Mutations in an antibody Fv modelled against a bacterial bleomycin resistance protein

The target is the bacterial bleomycin resistance protein, with the sequence: MEDISFRPAIPILRIFDEHKAREFYVDFLGFRIEWEHRYGDNFPLYMQVARGNCILHLSEHHGDCCPGSAVRIEVSHIRLLHAEMRGKKYKYAKPGLDQDDHEVTVTDPFGNRIIFYEQVSS

The starting Fv, with its heavy chain (HC) and light chain (LC) each numbered sequentially, is: VH: QVQLRESGPGLVKPSQTLSLTCTVSGDSISSSRYLWNWIRQRPGRGLEWIGYILGDGRANYNPSLRSRIAISLETAKNQLSLRLSSVSAADTAIYYCARARLFHGHHPPENAFDFWGQGTLVTVSS VL: DIQMTQSPSSLSASVGDRVTITCRASHNIFIFFNWYQQKPGKAPKLLIYAASRLHSGVPSRFSGSGSRTDFTLTISSLQPEDFAAYYCQQHSSYPLTFGQGTRLEIK

Predicted starting complex, target first:
């Protein structure tokens, strides 16, 4: 019980526009905003969003992270997730499954790549 | 160990400018890690946030006081100052300086005001 | 501005009692919420930050709970040194605002 224990990482992704971030992460990908914060009216936004056990941070702060990052997110039932995405009218991306039907990559408005995958069982 | 201490005149006449200084020891006021705040406690009115200043000199003020406030840094003395113009009896209060941690991208801030000065009473009277 | 409303304004209690103080925000402030203790003639002292996290050196009989708009400070077994004023404070939006305070007095 005295060993160092790591918990799941929380990626910090660079964003540049609150409304486009909400459209992509909340409306398109189904994340829920758990909280958001600014240090003043003209200060950058910082948000925590979650879906299930997956937590992401979205930051307008210069220096928190670089734009164009990539994250891989394990999901169950990736075909259902793909169908959910295809059923939404998000005009800037139309996601496709890869040839083996176990990965879907989407790109947010800021160049971040979100790679959903399902673990293949033997 | 961080310590903050307010200083300045205890009595100011109406319509004059209230000037206070907060001396910080144990940290640099130009650090990018902190917000340096002024807070006052008026009799019967509780606590009121006046404003903050960043280590780079950028400030944010309570809109109710903005037209009368200036907060500035004296980096060579590791001090911040408060000037409040055109004072009246309504400005009689205990004035505190306080440190808050500037959120640096990883999680919500852990502390709002984790270190306070002892406070200095300023009375506005003829 | 976000209004912070504390209840009750004052409270009399005995050593050993369980005490509960509440604070309500006029807008959603998520968990950007702190509790402070202030003894006469002293500066406020941070007790709880992020709604529920105990500040270093604060006794474990203090606890905080709540999110969004409704928040609670609990003292599980009141001690003589706990008789003080208590203030809530939000930092979700500027200007930062405080509750009006709760005086906790010995019965």
């Amino acid at each position: 019980m005295e060993d160092i224990s790591f918990r799941p990482a929380i990626p910090i992704l660079r964003i540049f526009d609150e409304h486009k971030a909400r459209e992509f992460y909340v409306d398109f990908l189904g994340f829920r905003i758990e909280w958001e914060h600014r240090y003043g009216d003209n200060f950058p936004l910082y948000m925590q969003v979650a879906r299930g056990n997956c937590i992401l941070h979205l930051s307008e702060h210069h220096g928190d992270c670089c734009p164009g990052s990539a994250v891989r997110i394990e999901v169950s039932h990736i075909r259902l997730l793909h169908a959910e995405m295809r059923g939404k009218k998000y005009k800037y991306a139309k996601p496709g499954l890869d040839q083996d039907d176990h990965e879907v990559t989407v790109t947010d408005p800021f160049g971040n790549r979100i790679i959903f995958y399902e673990q293949v069982s033997s | 160990q961080v310590q903050l201490r307010e200083s300045g005149p205890g009595l100011v006449k109406p319509s004059q400018t209230l000037s206070l200084t907060c001396t910080v020891s144990g940290d640099s006021i130009s650090s990018s890690r902190y917000l340096w705040n002024w807070i006052r406690q008026r009799p019967g009115r509780g606590l009121e946030w006046i404003g903050y200043i960043l280590g780079d000199g950028r400030a944010n003020y309570n809109p109710s006081l903005r037209s009368r406030i200036a907060i500035s840094l004296e980096t060579a003395k590791n001090q911040l100052s408060l000037r409040l113009s055109s004072v009246s009896a309504a400005d009689t209060a205990i004035y505190y300086c306080a440190r808050a941690r500037l959120f640096h991208g990883h999680h919500p801030p852990e502390n709002a005001f984790d270190f306070w000065g002892q406070g200095t009473l300023v009375t506005v009277s003829s | 501005d976000i209004q912070m409303t504390q209840s009750p304004s004052s409270l009399s209690a005995s050593v050993g009692d369980r005490v509960t103080i509440t604070c309500r925000a006029s807008h959603n402030i998520f968990i950007f919420f702190n509790w402070y203790q202030q003894k006469p003639g002293k500066a406020p002292k941070l007790l709880i930050y992020a709604a529920s996290r105990l500040h270093s050196g604060v006794p474990s009989r203090f606890s905080g709970s709540g999110s969004r708009t409704d928040f609670t400070l609990t003292i599980s077994s009141l001690q003589p040194e706990d008789f003080a004023a208590y203030y809530c404070q939000q930092h979700s939006s500027y200007p930062l605002t405080f509750g009006q305070g709760t005086r906790l007095e010995i019965k």

All structures and binding changes described here are computational predictions, and none has been checked by measurement.

The first variant, HC R101Y/H106Y, is predicted to be harmful. In the starting design, both CDR-H3 residues lie at the edge of contact, HC Arg101 near target Tyr39 and HC His106 near target Ile12, Tyr46 and His57. With tyrosine at both positions, the Fv has no reliably modelled binding mode. Losing a positive charge or adding ring bulk could disturb the loop, but there are no contacts to show which matters. The starting sequence remains the working design.

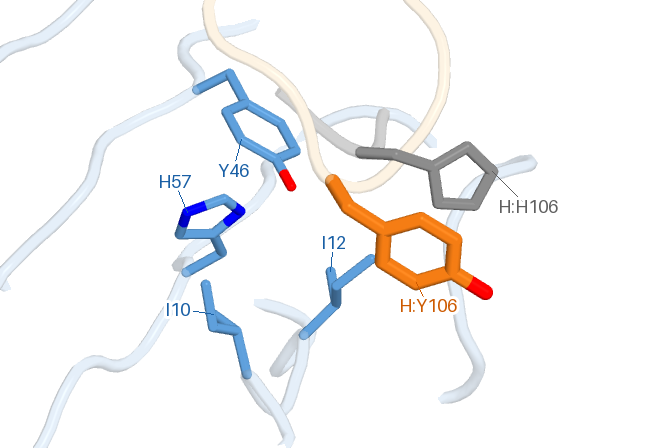
Close-up of HC H106Y near target Ile10, Ile12, Tyr46 and His57, with the old side chain in gray, the new one in orange and target residues in blue. Only one of the repeated predictions is pictured each time, with dashes for its possible hydrogen bonds; a bond that most other predictions lack is treated as absent in the text.

For HC A100D with LC F30Y, predicted binding is stronger. LC Phe30, in CDR-L1, rests against a target strand at Glu34, Trp35 and Glu36. Tyrosine preserves these contacts and adds a hydrogen bond to target Glu36, as suits a ring bearing a hydroxyl beside an acidic residue. HC position 100, in CDR-H3, makes no persistent target contact as either alanine or aspartate. Elsewhere, HC Asn111 gains a hydrogen bond to target Tyr39, while HC Phe103 loses its packing against that ring. The tyrosine offers the more direct explanation, although an indirect effect of the aspartate is possible. Both mutations enter the working design.

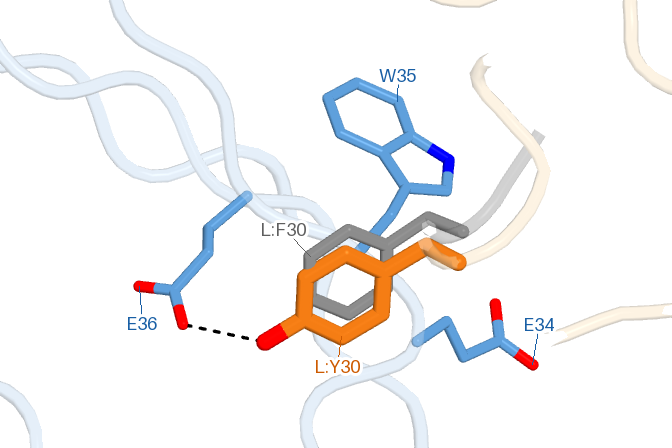
Close-up of LC F30Y with target Glu34, Trp35 and Glu36.

The calculation strongly disfavors HC N60I with LC Y30D, and no dependable complex is obtained. Aspartate at LC position 30 removes the ring that covers target Glu34, Trp35 and Glu36 and brings a negative charge toward the glutamates, so repulsion and lost packing are plausible causes. HC Asn60, in CDR-H2, only skirts target Tyr39 and Gly40, but isoleucine would remove its capacity for side-chain hydrogen bonding. Neither mutation is kept.

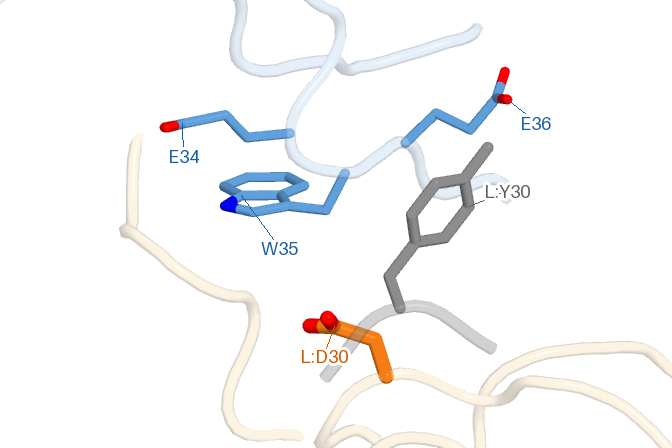
Close-up of LC Y30D with target Glu34, Trp35 and Glu36.

HC L102F/F103G is predicted to be helpful. This pair effectively moves an aromatic ring one position earlier in CDR-H3. HC Leu102 already lies against target Tyr39, and phenylalanine maintains the contact with a broader, flatter surface. HC Phe103 by now only brushes the same tyrosine, and the glycine replacing it makes slight contact with target Asp64. The ring may be better placed at HC position 102, and glycine may let the loop settle around it, but the two effects are not separated. The working design takes both mutations.

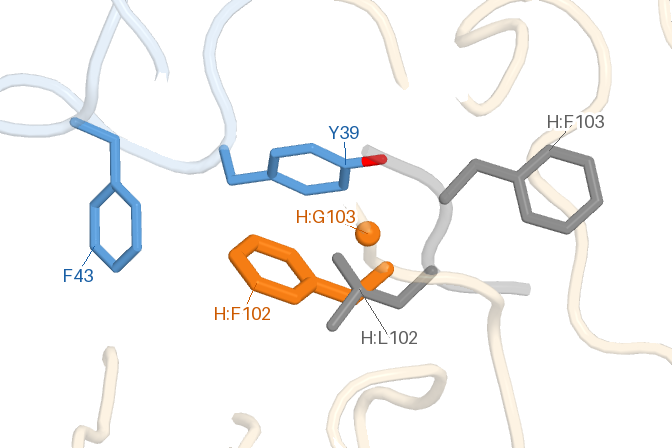
Close-up of HC L102F/F103G with target Tyr39 and Phe43.

Predicted binding is essentially unchanged by HC H107Y/N111L, both in CDR-H3. HC His107 lies against target Trp35, whereas tyrosine gives up that contact and only grazes target Gln48 and His57. HC Asn111 both touches and hydrogen bonds to target Tyr39. Leucine cannot form this bond, but it fits against target His37 as well as Tyr39. The added nonpolar contact may offset what is lost, and the working design stays as it is.

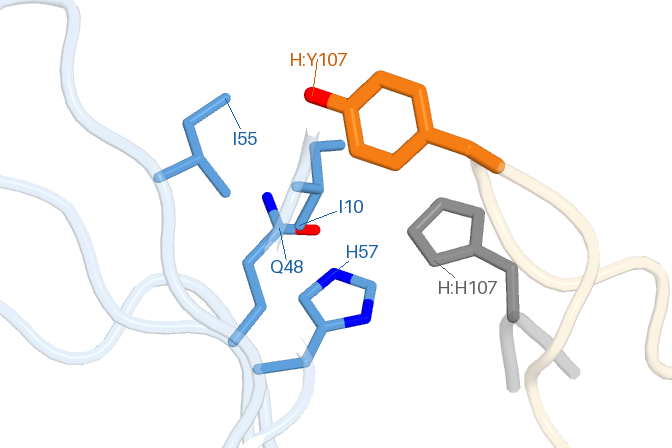
Close-up of HC H107Y with target Ile10, Gln48, Ile55 and His57, with the old binder superimposed on the new pose.

With HC F102L/P108N, predicted binding is much weaker, and the Fv can no longer be placed with confidence. The first mutation returns the ring beside target Tyr39 to leucine. The second removes a CDR-H3 proline that nestles against target Trp35, His37 and Tyr46. Proline offers a compact nonpolar surface to these rings and restrains the loop backbone, while asparagine is polar and more flexible. Because leucine at HC position 102 supported binding in the earlier models, the reversion alone seems an unlikely explanation for so large a loss. The variant is discarded.

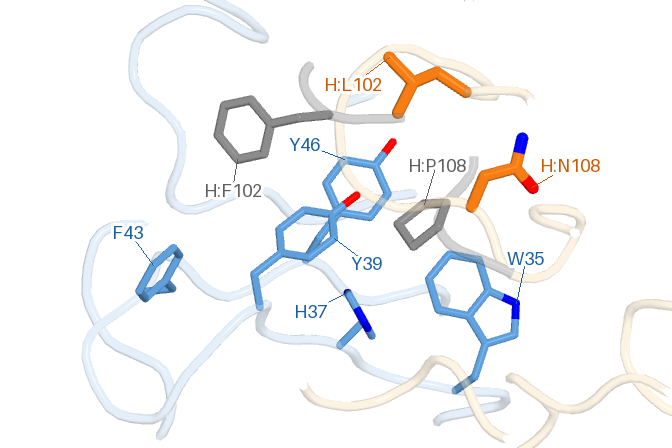
Close-up of HC F102L/P108N with target Trp35, His37, Tyr39, Phe43 and Tyr46.

HC L35V/G103P is disfavored by the calculation. HC Leu35, in CDR-H1, reaches target Tyr39, but the shorter valine makes no lasting target contact. Proline at HC position 103 exchanges the glycine's slight contact with target Asp64 for an equally slight one with Tyr39. In CDR-H2, HC Tyr52 and Leu54 also lose their packing against target Phe43. A shortened side chain, a stiffened CDR-H3 or both may loosen the hold on this target loop, and neither mutation is retained.

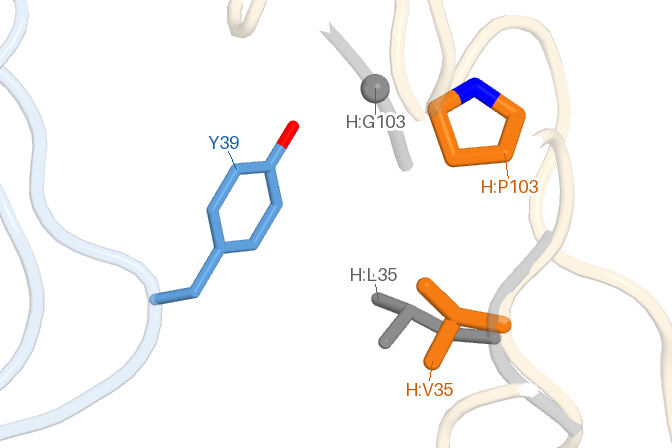
Close-up of HC L35V/G103P with target Tyr39, with the old binder superimposed on the new pose.

The combination HC L35N/F102V is predicted to be harmful. Both original side chains lie against target Tyr39. Asparagine at HC position 35 loses this contact, as valine did, and valine at HC position 102 retains only a glancing one. HC Leu54 again loses contact with target Phe43. These changes suggest that the tyrosine needs nonpolar neighbors long enough to reach it, although the cost cannot be divided between the mutations. The working design is unchanged.

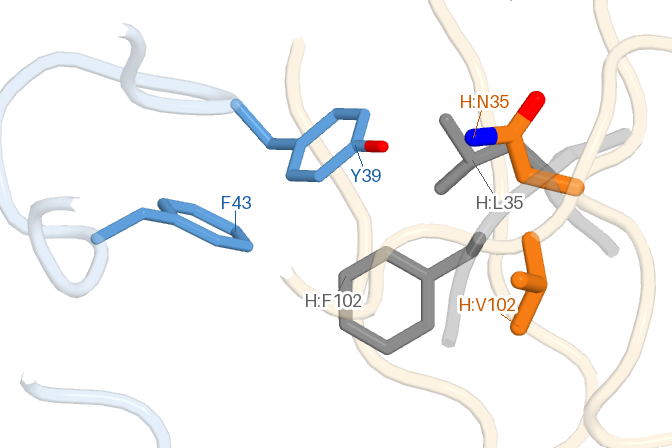
Close-up of HC L35N/F102V with target Tyr39 and Phe43.

HC H106M/P109Y gives weaker predicted binding. HC His106 is only loosely associated with target Tyr39 and Tyr46, and methionine instead makes a hydrophobic contact with target Ile12. At HC position 109, also in CDR-H3, both proline and tyrosine lie against target Trp35. The contacts therefore do not explain the loss. Removing the proline may free a loop that needs restraint, but the methionine could also contribute. Both mutations are dropped.

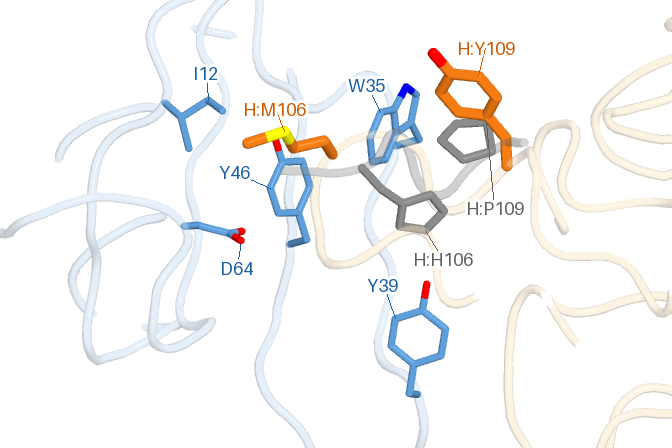
Close-up of HC H106M/P109Y with target Ile12, Trp35, Tyr39, Tyr46 and Asp64.

HC L54I with LC F32Y is predicted to be very harmful. Isoleucine preserves the contact of HC Leu54 with target Phe43. In CDR-L1, tyrosine preserves the contacts of LC Phe32 with target Trp35, Glu36 and His37 and adds a hydrogen bond to the Glu36 backbone. Nothing in these contacts accounts for the large penalty. The hydroxyl may be costly to bury, or the branching of isoleucine may fit CDR-H2 poorly. A conservative pair that adds a hydrogen bond can evidently still fare badly, and this one is not adopted.

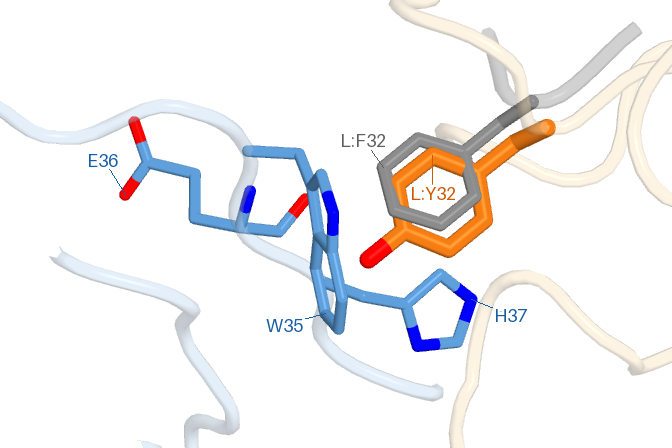
Close-up of LC F32Y with target Trp35, Glu36 and His37.

HC H104D/H106F is predicted to be harmless but offers no clear gain. HC His104, in CDR-H3, rests against target Asp64, and the aspartate replacing it hydrogen bonds to that residue through its own backbone. Such a bond needs no particular side chain, which may explain why an acidic residue is tolerated beside another. Phenylalanine at HC position 106 remains as peripheral to target Tyr39 and Tyr46 as histidine was. The working design keeps both histidines.

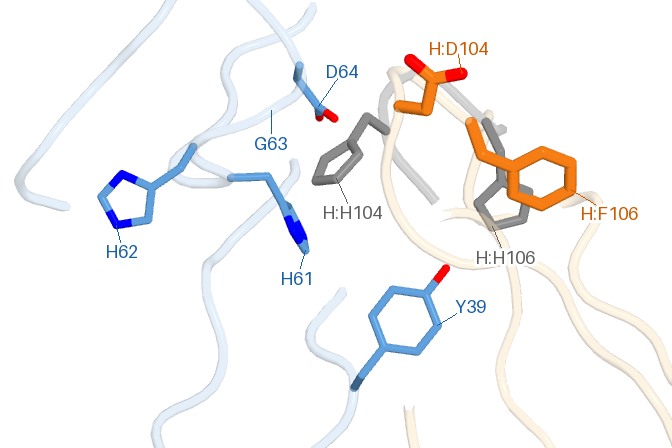
Close-up of HC H104D/H106F with target Tyr39, His61, His62, Gly63 and Asp64.

The calculation disfavors HC H104T/P108N. Threonine at HC position 104 contacts target Tyr39 in place of Asp64. Asparagine at HC position 108 keeps only a faint contact with target Trp35 and loses those the proline made with His37 and Tyr46. This is another setback involving HC P108N, now with HC Phe102 intact, which points toward the proline as important without excluding a cost from the threonine. The variant is set aside.

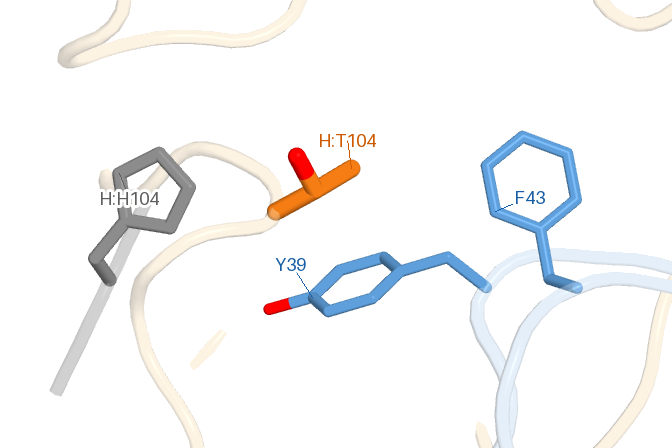
Close-up of HC H104T with target Tyr39 and Phe43, with the old binder superimposed on the new pose.

For HC P108S with LC Y94W, predicted binding is weaker. Serine, like asparagine, leaves only a trace of the proline's contacts, at target Trp35. In CDR-L3, LC Tyr94 lies against target Tyr39 and Gly40, whereas the larger tryptophan meets Tyr39 and Phe43. The Fv also shifts on the target. HC His106 gains contact with target Tyr46, and HC His107 with His37 and Tyr39. However, HC Leu35 loses Tyr39, and HC Tyr52 loses both its hydrogen bond to the Tyr39 backbone and its contact with Phe43. Either mutation could drive the shift, and the new contacts apparently do not compensate. Neither is carried forward.

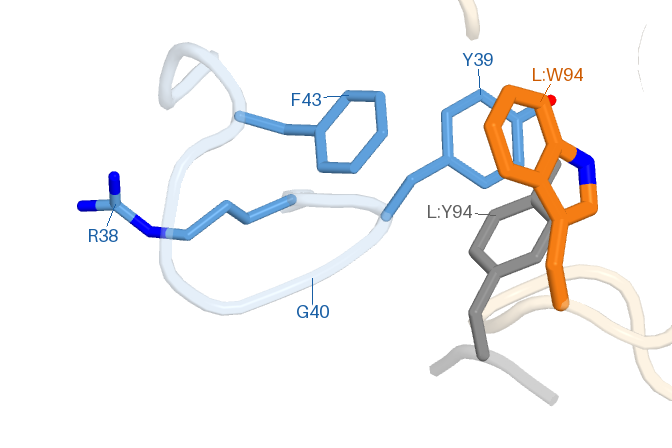
Close-up of LC Y94W with target Arg38, Tyr39, Gly40 and Phe43.

HC H104W with LC H91L is neutral in the calculation. Tryptophan lies against target Asp64 just as HC His104 does. In CDR-L3, LC position 91 hydrogen bonds to target His37 through its own backbone, and the bond survives the change to leucine. Both positions appear to allow quite different side chains while their contacts persist. The working design is left unaltered.

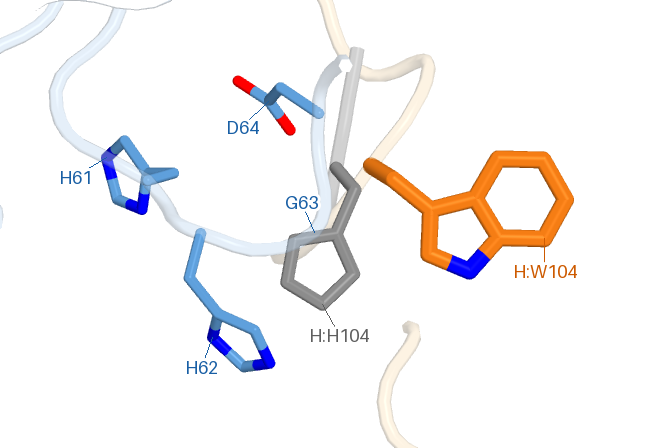
Close-up of HC H104W with target His61, His62, Gly63 and Asp64.

HC H107S/D114Q is favored by the calculation. Serine replaces the packing of HC His107 against target Trp35 with only light contacts to Trp35 and His57. HC position 114, near the end of CDR-H3, has no sustained target contact before or after. Direct contacts thus do not explain the gain. A small residue may ease the fit of the neighboring prolines, or removing a negative charge may help against an acidic target surface. Both mutations join the working design.

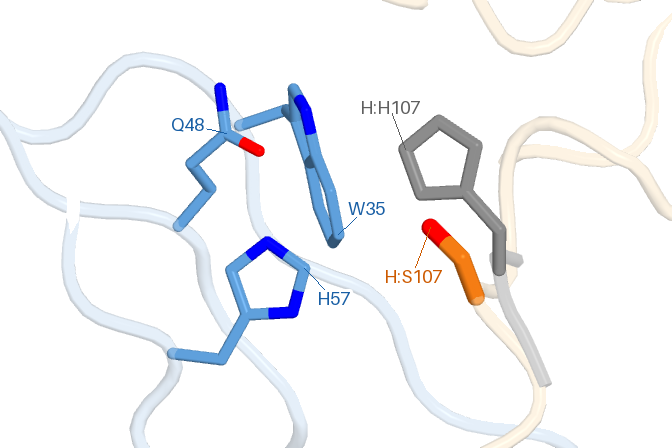
Close-up of HC H107S with target Trp35, Gln48 and His57.

The best design overall carries HC A100D/L102F/F103G/H107S/D114Q and LC F30Y. Its predicted binding is much stronger than that of the starting Fv, and its interface is modelled with confidence.

Its sequence is: VH: QVQLRESGPGLVKPSQTLSLTCTVSGDSISSSRYLWNWIRQRPGRGLEWIGYILGDGRANYNPSLRSRIAISLETAKNQLSLRLSSVSAADTAIYYCARDRFGHGHSPPENAFQFWGQGTLVTVSS VL: DIQMTQSPSSLSASVGDRVTITCRASHNIYIFFNWYQQKPGKAPKLLIYAASRLHSGVPSRFSGSGSRTDFTLTISSLQPEDFAAYYCQQHSSYPLTFGQGTRLEIK

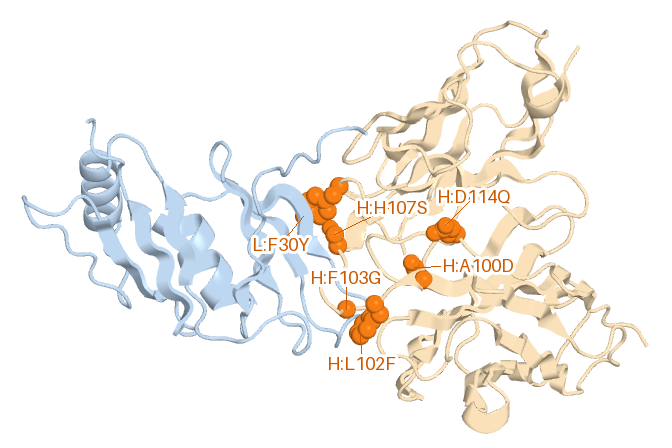
The whole final complex, with the target in pale blue, the Fv in pale orange and side chains that differ from the start as orange spheres.

Taken together, the predictions favor a binder that encloses target Tyr39 and Phe43 with sizeable nonpolar side chains. HC Leu35 and LC Tyr94 meet Tyr39, HC Tyr52 and Leu54 meet Phe43, and HC Phe102 spans both and reaches target His61. Hydrogen bonds complete this site, from HC Tyr52 and Asn60 to the Tyr39 backbone and from HC Asn111 and the HC Arg101 backbone to the same residue. Along the target strand from Glu34 to His37, the calculations prefer rings: a tyrosine at LC position 30 that can bond to Glu36, phenylalanine at LC position 32, and prolines at HC positions 108 and 109 against Trp35, with the former also meeting His37 and Tyr46. Backbone hydrogen bonds link HC positions 104 and 105 to target Asp64 and LC position 91 to target His37. Some side-chain variation appears acceptable at HC positions 104 and 111 and LC position 91, and small residues suit HC positions 103 and 107.

The predictions argue against shorter or polar replacements at HC position 35, a small side chain at HC position 102, replacement of either proline, an acidic residue at LC position 30, and the pairing of HC L54I with LC F32Y. Because every mutation was evaluated with a partner, these preferences for individual positions remain inferences.